A phenylalanine marked the site, sitting in a hydrophobic loop that offered a binder both side chains to pack against and backbone to hydrogen-bond with. The target was 2-oxo-4-hydroxy-4-carboxy-5-ureidoimidazoline decarboxylase, and its partner was a helical minibinder of 76 residues. Every structure and outcome described here was computed, and none was measured.

Target sequence: MTAVKTSLELDDQALNKICTSQKWVALVKEKMPFADADALKSAAIAAFTELEEQDWLEAFAGHPMIGDISTLQKKYAQGKSLSEKEQGGVKGASDDTLQQLLSLNKEYVEKFGFIFIVCATNKSADEMLTMLKARINRTREQELQQAAIEQQKISQIRMEAYL

Starting binder: QDSEESRRRRQRILEILIKFLGEQGYDVQPIIAAIIILALDKKGKLTDKEFEELMEEFAEKFLDEDEREKFRKLLQ

Modelled complex:
């Protein structure tokens, strides 16, 4: 970008949309204005290296979860499988796959104390389920590290909206 | 028929929403929810009222004010 004015500043609302960790927001804010997109991205990466567990948990809490849709939970809680009435379910989104995604997402939060986070560009329901099955069997420390990786990927994409 | 065309239109809008969520850096949670709502609707398991209720709750939980307004306009 060879624009005459290339300084980048993001307000608090933009920073919080990128990452809801207040420590992360403060660290990035201290480095504004940025000369270009690469400076913003570098500051964001550096700020992530400063986060402790409580800061990561605050970042993760900025993501609402599927269980927050009470009407959807009621539909499943009535004991009805998506597949009970139907032959030839949608490939990659079978009733069994969708039901497992719901139940395992709930179990994941109960086990680890934070939501299952994946940066979800172009992943199918089956791919998401495969990832969830593999990750729910790991330790909390492993999953905290993985969720931090995913949070950073999500934050990188969100930063692009401001460049 | 008008009602079948209307149902196909809302399903296409929801497919657009799923793509939008992936491009905007959303995590997998709202995308899974949207895929489930779409699957239920395609299977004929949602009345118009149930679909509207699910999508209003979805928008409230996962979309910010700006995104909710855009989405409501698409559903009109």
């Amino acid at each position: 970008m060879t624009a005459v004015k290339t300084s980048l500043e993001l307000d608090d609302q933009a920073l919080n949309k990128i990452c809801t960790s207040q420590k992360w927001v403060a660290l990035v804010k201290e480095k504004m204005p940025f000369a270009d997109a690469d400076a913003l991205k570098s500051a964001a990466i550096a700020a992530f290296t400063e986060l402790e567990e409580q800061d990561w948990l605050e970042a993760f809490a900025g993501h609402p979860m599927i269980g927050d849709i009470s009407t959807l939970q009621k539909k499943y809680a009535q004991g009805k499988s998506l597949s009970e009435k139907e032959q030839g379910g949608v490939k990659g989104a079978s009733d069994d796959t969708l039901q497992q995604l719901l139940s395992l997402n709930k179990e994941y939060v109960e086990k680890f104390g934070f939501i299952f986070i994946v940066c979800a560009t172009n992943k199918s329901a089956d791919e998401m389920l495969t990832m969830l099955k593999a990750r729910i069997n790991r330790t909390r420390e492993q999953e905290l590290q993985q969720a931090a990786i995913e949070q950073q990927k999500i934050s990188q994409i969100r930063m692009e909206a401001y460049l | 028929q008008d009602s079948e065309e209307s149902r196909r239109r809302r399903q296409r809008i929801l497919e657009i929403l799923i793509k939008f969520l992936g491009e905007q850096g959303y995590d997998v949670q709202p995308i899974i929810a949207a895929i489930i709502i779409l699957a239920l609707d395609k299977k004929g398991k949602l009345t118009d009222k149930e679909f509207e209720e699910l999508m209003e709750e979805f928008a409230e939980k996962f979309l910010d004010e700006d995104e909710r307004e855009k989405f409501r306009k698409l559903l009109q």

The binder's second helix ran from that phenylalanine, F116, across the target's I66, L101 and L72, while its third helix lay along the target's I69 and T71. Each variant was made from, and compared with, the best design so far, called the template.

The first swap, I35L in helix 2, was superior by the score. Isoleucine had only grazed the target's L98, and leucine grazed both L98 and A125. Moving the branch one carbon outward may have improved the fit, though such light contacts explained little. This variant became the template.

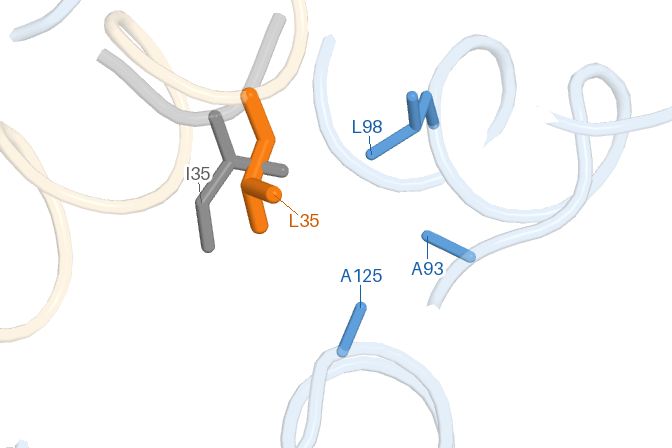
I35L beside the target's A93, L98 and A125, with the old side chain gray, the new one orange and target residues blue. These views use one predicted model apiece and draw its polar contacts as dashes; some don't hold up in repeat predictions, and the text doesn't count them.

D27N and Q29N together made the binder more likely to bind, by the model. In the loop before helix 2, D27 had hydrogen-bonded to the target's H63. N27 instead rested against H63 and I117 and bonded to the backbone of F116 and V118. An amide can donate hydrogen bonds as well as accept them, which probably suited that backbone better than a carboxylate did. In helix 2, the shorter N29 kept glutamine's bond to the target's N105, traded backbone bonds with I66 and F116 for one with P64, and packed against I66 in place of M65. Neither swap could be credited alone, and both were carried forward.

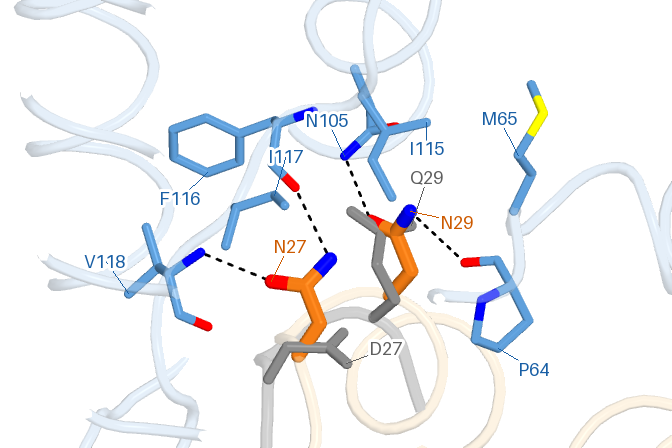
D27N and Q29N among the target's P64, M65, N105, F116, I117 and V118.

At the same positions, N27R with N29F was far inferior by the score. Arginine gave up the bonds to the target's backbone and brought a positive charge close to the target's R158. Phenylalanine lay against the target's P64, M65, I66, N105 and I115, but its ring could not replace the hydrogen bonds of N29. The binder's G25 and V28 also lost their bonds to R158 and V118, respectively. Repulsion and lost polar contacts could both have contributed.

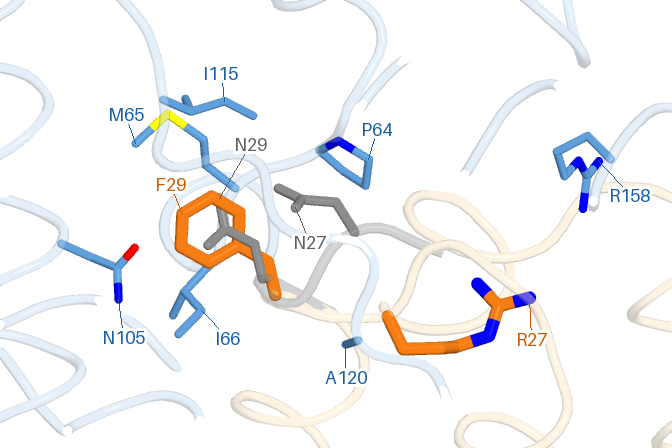
N27R and N29F with the target's P64, M65, I66, N105, I115 and R158.

Pairing E23G in helix 1 with L40F in helix 2 left the binder much less likely to bind, by the model. Position 23 only skimmed the target, before and after. L40 had brushed the target's L72, S81 and L82, whereas F40 found no lasting partner. The pose shifted, and the binder's Y26 and V28 lost their backbone bonds to the target's A120 and V118. Glycine may have loosened its helix, or the ring may have fitted poorly, but this variant could not separate the two.

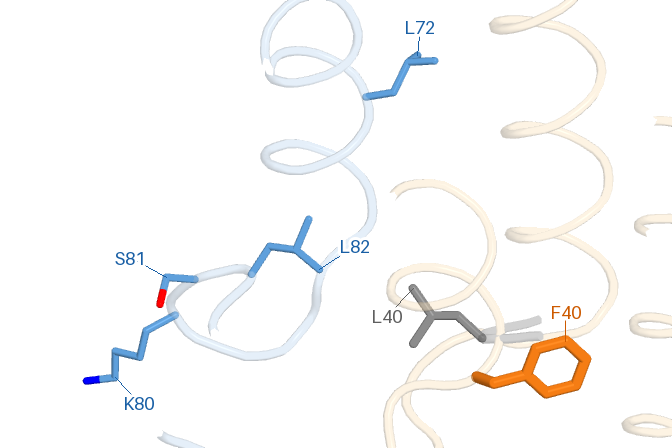
L40F near the target's L72, K80, S81 and L82.

G25Y, in the loop between helices 1 and 2, was inferior by the score, and by a wide margin. The glycine backbone had hydrogen-bonded to the target's R158, while tyrosine made only glancing contact with C119, A120 and T121. Nearby, the binder's G22 switched its backbone bond from the target's T121 to N122. Glycine allows backbone angles that other residues resist, so the swap may have reshaped the turn.

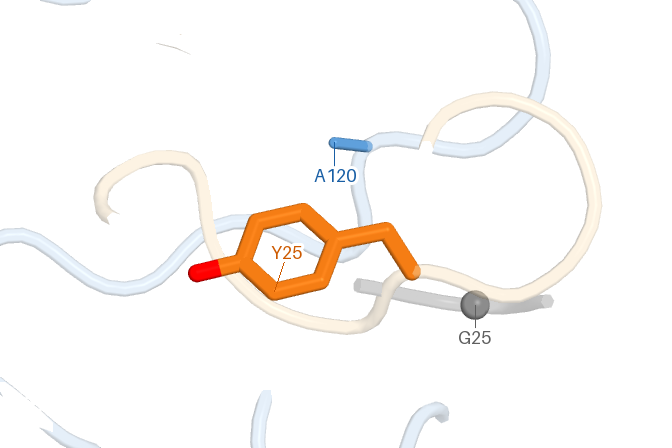
G25Y beside the target's A120, with the old binder laid onto the new pose.

With I32W in helix 2, the model judged binding less likely. Tryptophan kept isoleucine's contacts with the target's I66 and L101 and added N105, F116 and M128. Its neighbours paid for this: the binder's V28 stopped packing against V118 and A120, and N29 lost its bond to the target's P64. The large ring seemed to gain surface by displacing residues that already fitted.

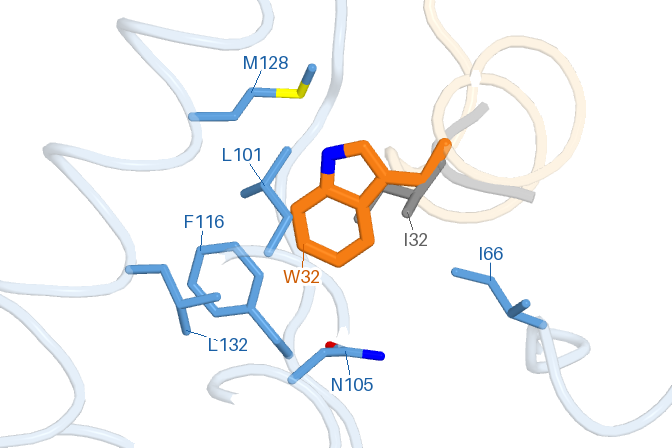
I32W among the target's I66, L101, N105, F116 and M128.

The variant carrying N29L and L40K was inferior by the score. Leucine at 29 settled against the target's L101, N105 and F116, without the amide's hydrogen bonds to P64 and N105. Lysine at 40 exchanged the old light contacts for equally light ones with the target's Q87 and G88. The binder shifted, drawing its I32 off the target's I66 and its I36 and I37 off L72. Losing a polar anchor could have let helix 2 slide, although the lysine may have shared the blame.

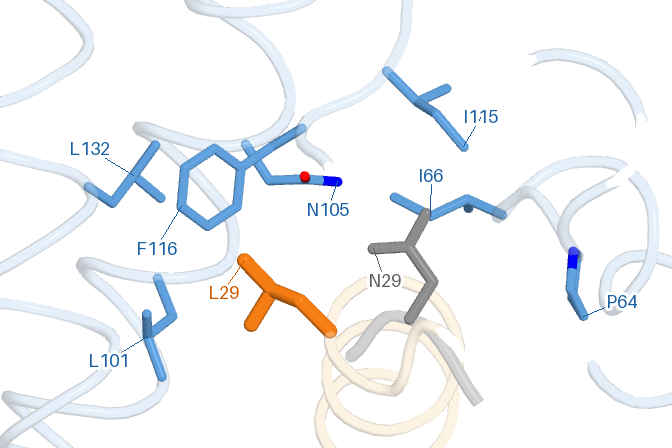
N29L with the target's P64, I66, L101, N105 and F116.

N27Y on its own lowered the modelled likelihood of binding. Tyrosine lay against the target's H63, P64 and I115 and hydrogen-bonded to the backbone of P64. However, asparagine's bonds to F116 and V118 were gone, and the binder's N29 lost its own bond to P64. The new hydrogen bond was apparently a poor exchange for those it cost.

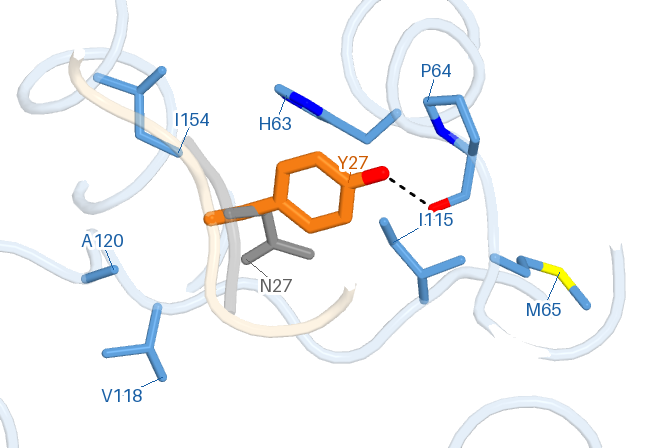
N27Y near the target's H63, P64, I115 and V118.

In helix 3, K61T left the score essentially unchanged. Lysine had leaned on the target's D68 without forming a salt bridge, and threonine touched both D68 and I69. Elsewhere, small packing gains came with the loss of contact between the binder's F62 and the target's M65. The positive charge appeared dispensable, but the swap offered no advantage and the template kept K61.

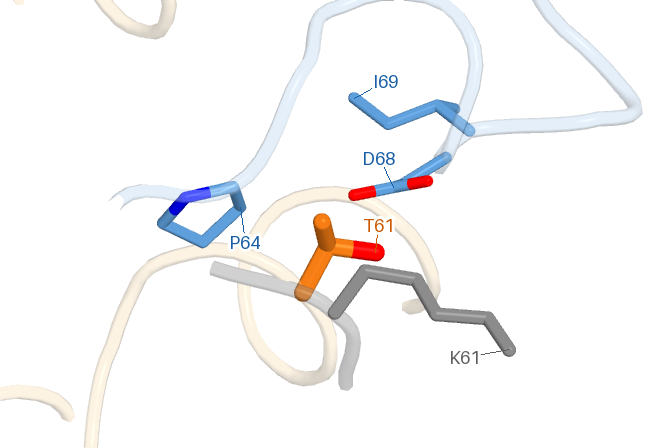
K61T beside the target's P64, D68 and I69.

Combining N27M with K45Y gave a variant inferior by the score. Methionine kept contact with the target's H63 and I117 and added I115, but made none of asparagine's bonds to the backbone. In the loop after helix 2, K45 had only skirted the target's K80 and S81, whereas Y45 packed against L82 and bonded through its backbone to K75. Since position 45 gained contacts, the loss at 27 was the likelier cause, though it was not isolated.

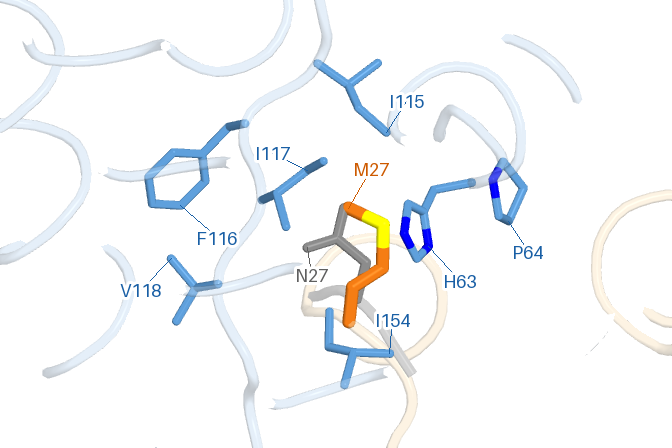
N27M with the target's H63, I115, F116, I117 and V118.

By the model, the single swap N27L made the binder less likely to bind. Leucine, roughly asparagine's shape without its polar groups, still lay against the target's H63 and I117 and also reached I154. The bonds to F116 and V118 disappeared, along with the backbone bonds made by the binder's G25 and V28. This comparison suggested that the value of N27 lay in hydrogen bonding more than in filling space.

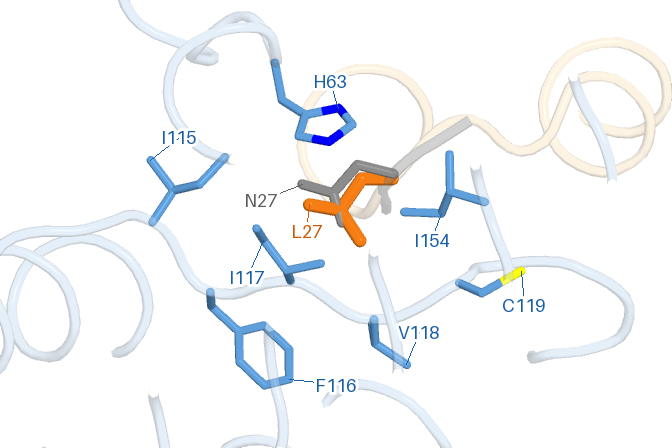
N27L among the target's H63, F116, I117, V118 and I154.

G25E was far inferior by the score. An acid near the target's R158 might have looked attractive, but glutamate packed against I157, formed no salt bridge and lost glycine's backbone bond to R158. The binder's G22 let go of the target's T121, and N27 lost its hold on I117 and V118. Two very different side chains had now fared badly here, which pointed to a need for glycine's small size or flexibility.

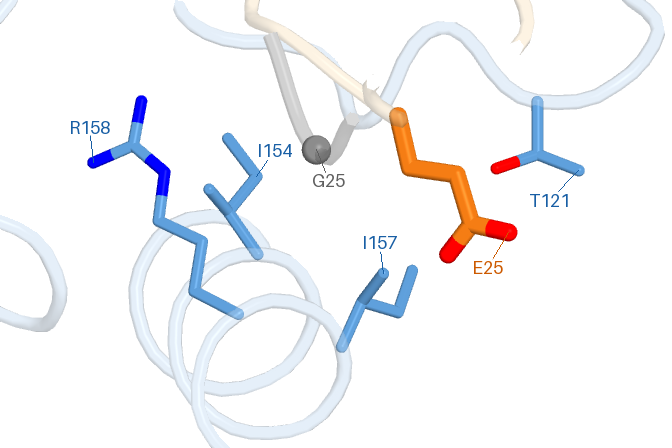
G25E near the target's T121, I154, I157 and R158.

One position along the loop, Y26H raised the likelihood of binding in the model. Y26 had made a backbone-to-backbone bond with the target's A120, while histidine merely brushed V118, A120 and R158. The binder's N29, P30 and D64 gained packing against the target's M65, P64 and K17, respectively. Yet V28 lost its backbone bond to the target's V118, and the binder's E57 lost some of its bonds to S70 and T71. These mixed changes did not readily explain the gain. H26 joined the template.

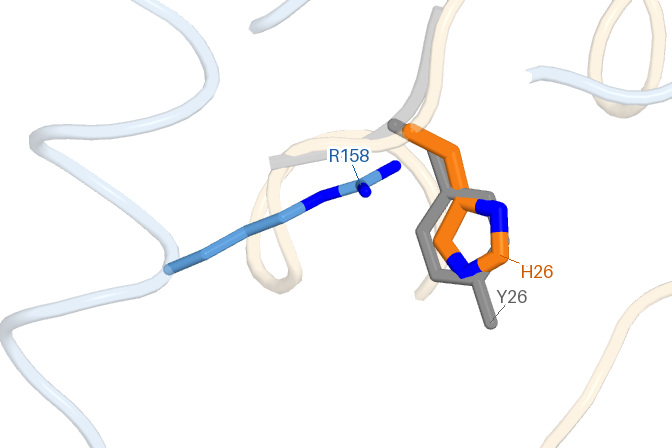
Y26H beside the target's R158.

L35M came out about level with this new template by the score. Leucine had lightly touched the target's A93, L98, A125 and M128, and the longer methionine packed more fully against A125 and M128. The extra contact may have been offset by the cost of ordering a flexible side chain. L35 stayed.

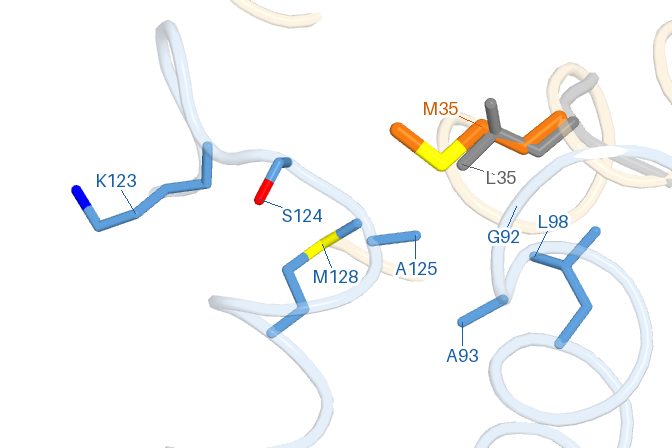
L35M with the target's A93, L98, A125 and M128.

L40F together with F58S made binding far less likely, by the model. In the current template, L40 rested on the target's K75 and Y76, and F58 in helix 3 covered I69. F40 again had no stable contact, the small polar S58 only grazed the target's L72, and the binder adopted a different pose. Removing hydrophobic support from two helices at once plausibly unseated it. Both variants containing F40 had done badly, but each also carried another swap.

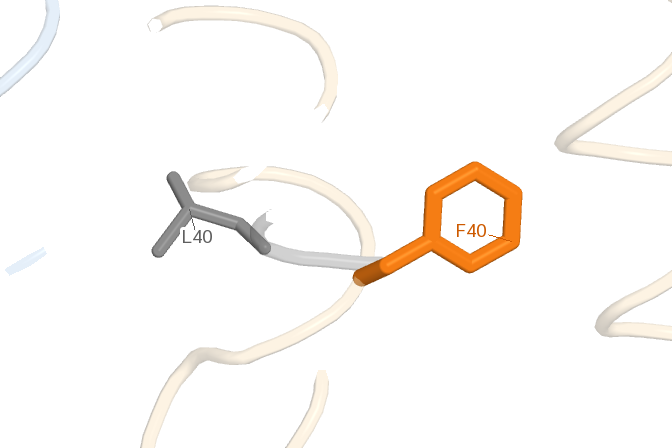
L40F with the old binder laid onto the new pose and no target residue close enough to be drawn.

The I36L variant was about as likely to bind as the template, by the model. At this helix 2 position, both isomers packed against the target's L72, Y76 and L102. Leucine added contact with L98 and a backbone bond to Y76, and the binder's E57 recovered its lost bonds to the target's S70 and T71. The patch seemed to accept either aliphatic shape, and I36 was retained.

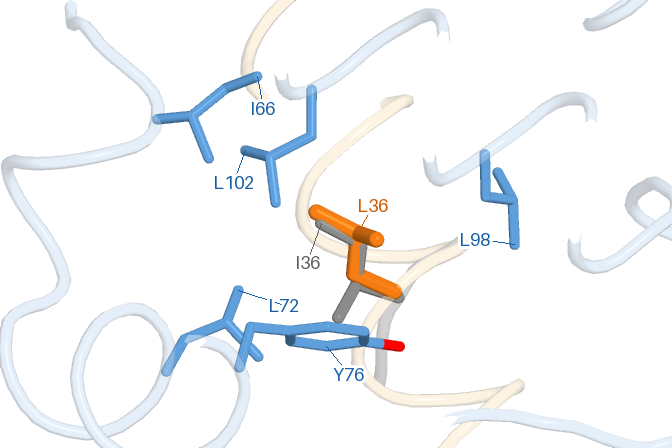
I36L among the target's L72, Y76, L98 and L102.

The best design overall therefore carried Y26H, D27N, Q29N and I35L. It was far superior to the start by the score, and its interface was predicted with confidence.

Final binder: QDSEESRRRRQRILEILIKFLGEQGHNVNPIIAALIILALDKKGKLTDKEFEELMEEFAEKFLDEDEREKFRKLLQ

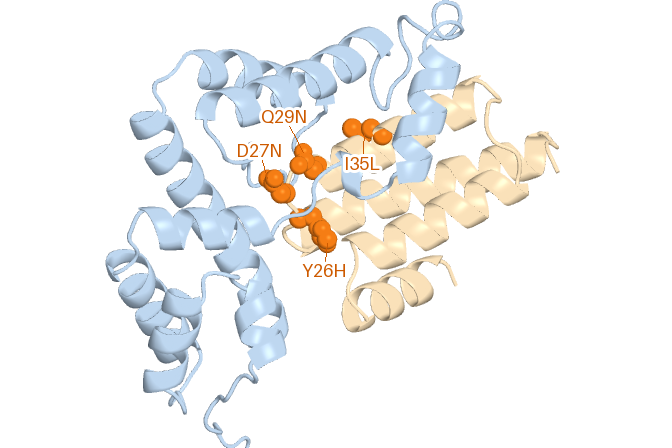
The whole final complex, with the target pale blue, the binder pale orange and the side chains that differ from the start as orange spheres.

The predictions favored a binder that met the target's loop backbone with small, well-placed groups. That meant glycine at 25 beside the target's R158, asparagine at 27 bonding to F116 and V118, and asparagine at 29 bridging P64 and N105, although 29 was never changed alone. Histidine was preferred to tyrosine at 26, for unclear reasons. Along helix 2, moderately sized aliphatic side chains carried the interface: V28 on the target's F116, V118 and M128, I32 on I66 and L101, isoleucine or leucine at 36 on L72, Y76 and L102, and L40 on K75 and Y76. Leucine or methionine served at 35, and lysine or threonine at 61.

The binder's L54, F58 and F62 covered the target's surface around I69 and L72, while its K43, E50 and D64/E67 pair formed salt bridges with the target's D95, K75 and K17, respectively, though none of these was tested singly. The predictions argued against any side chain at 25, against trading the amides at 27 and 29 for hydrophobic or positive groups, and against a large ring at 32 or, less certainly, at 40. On this target, extra packing was generally no substitute for the hydrogen bonds those amides made.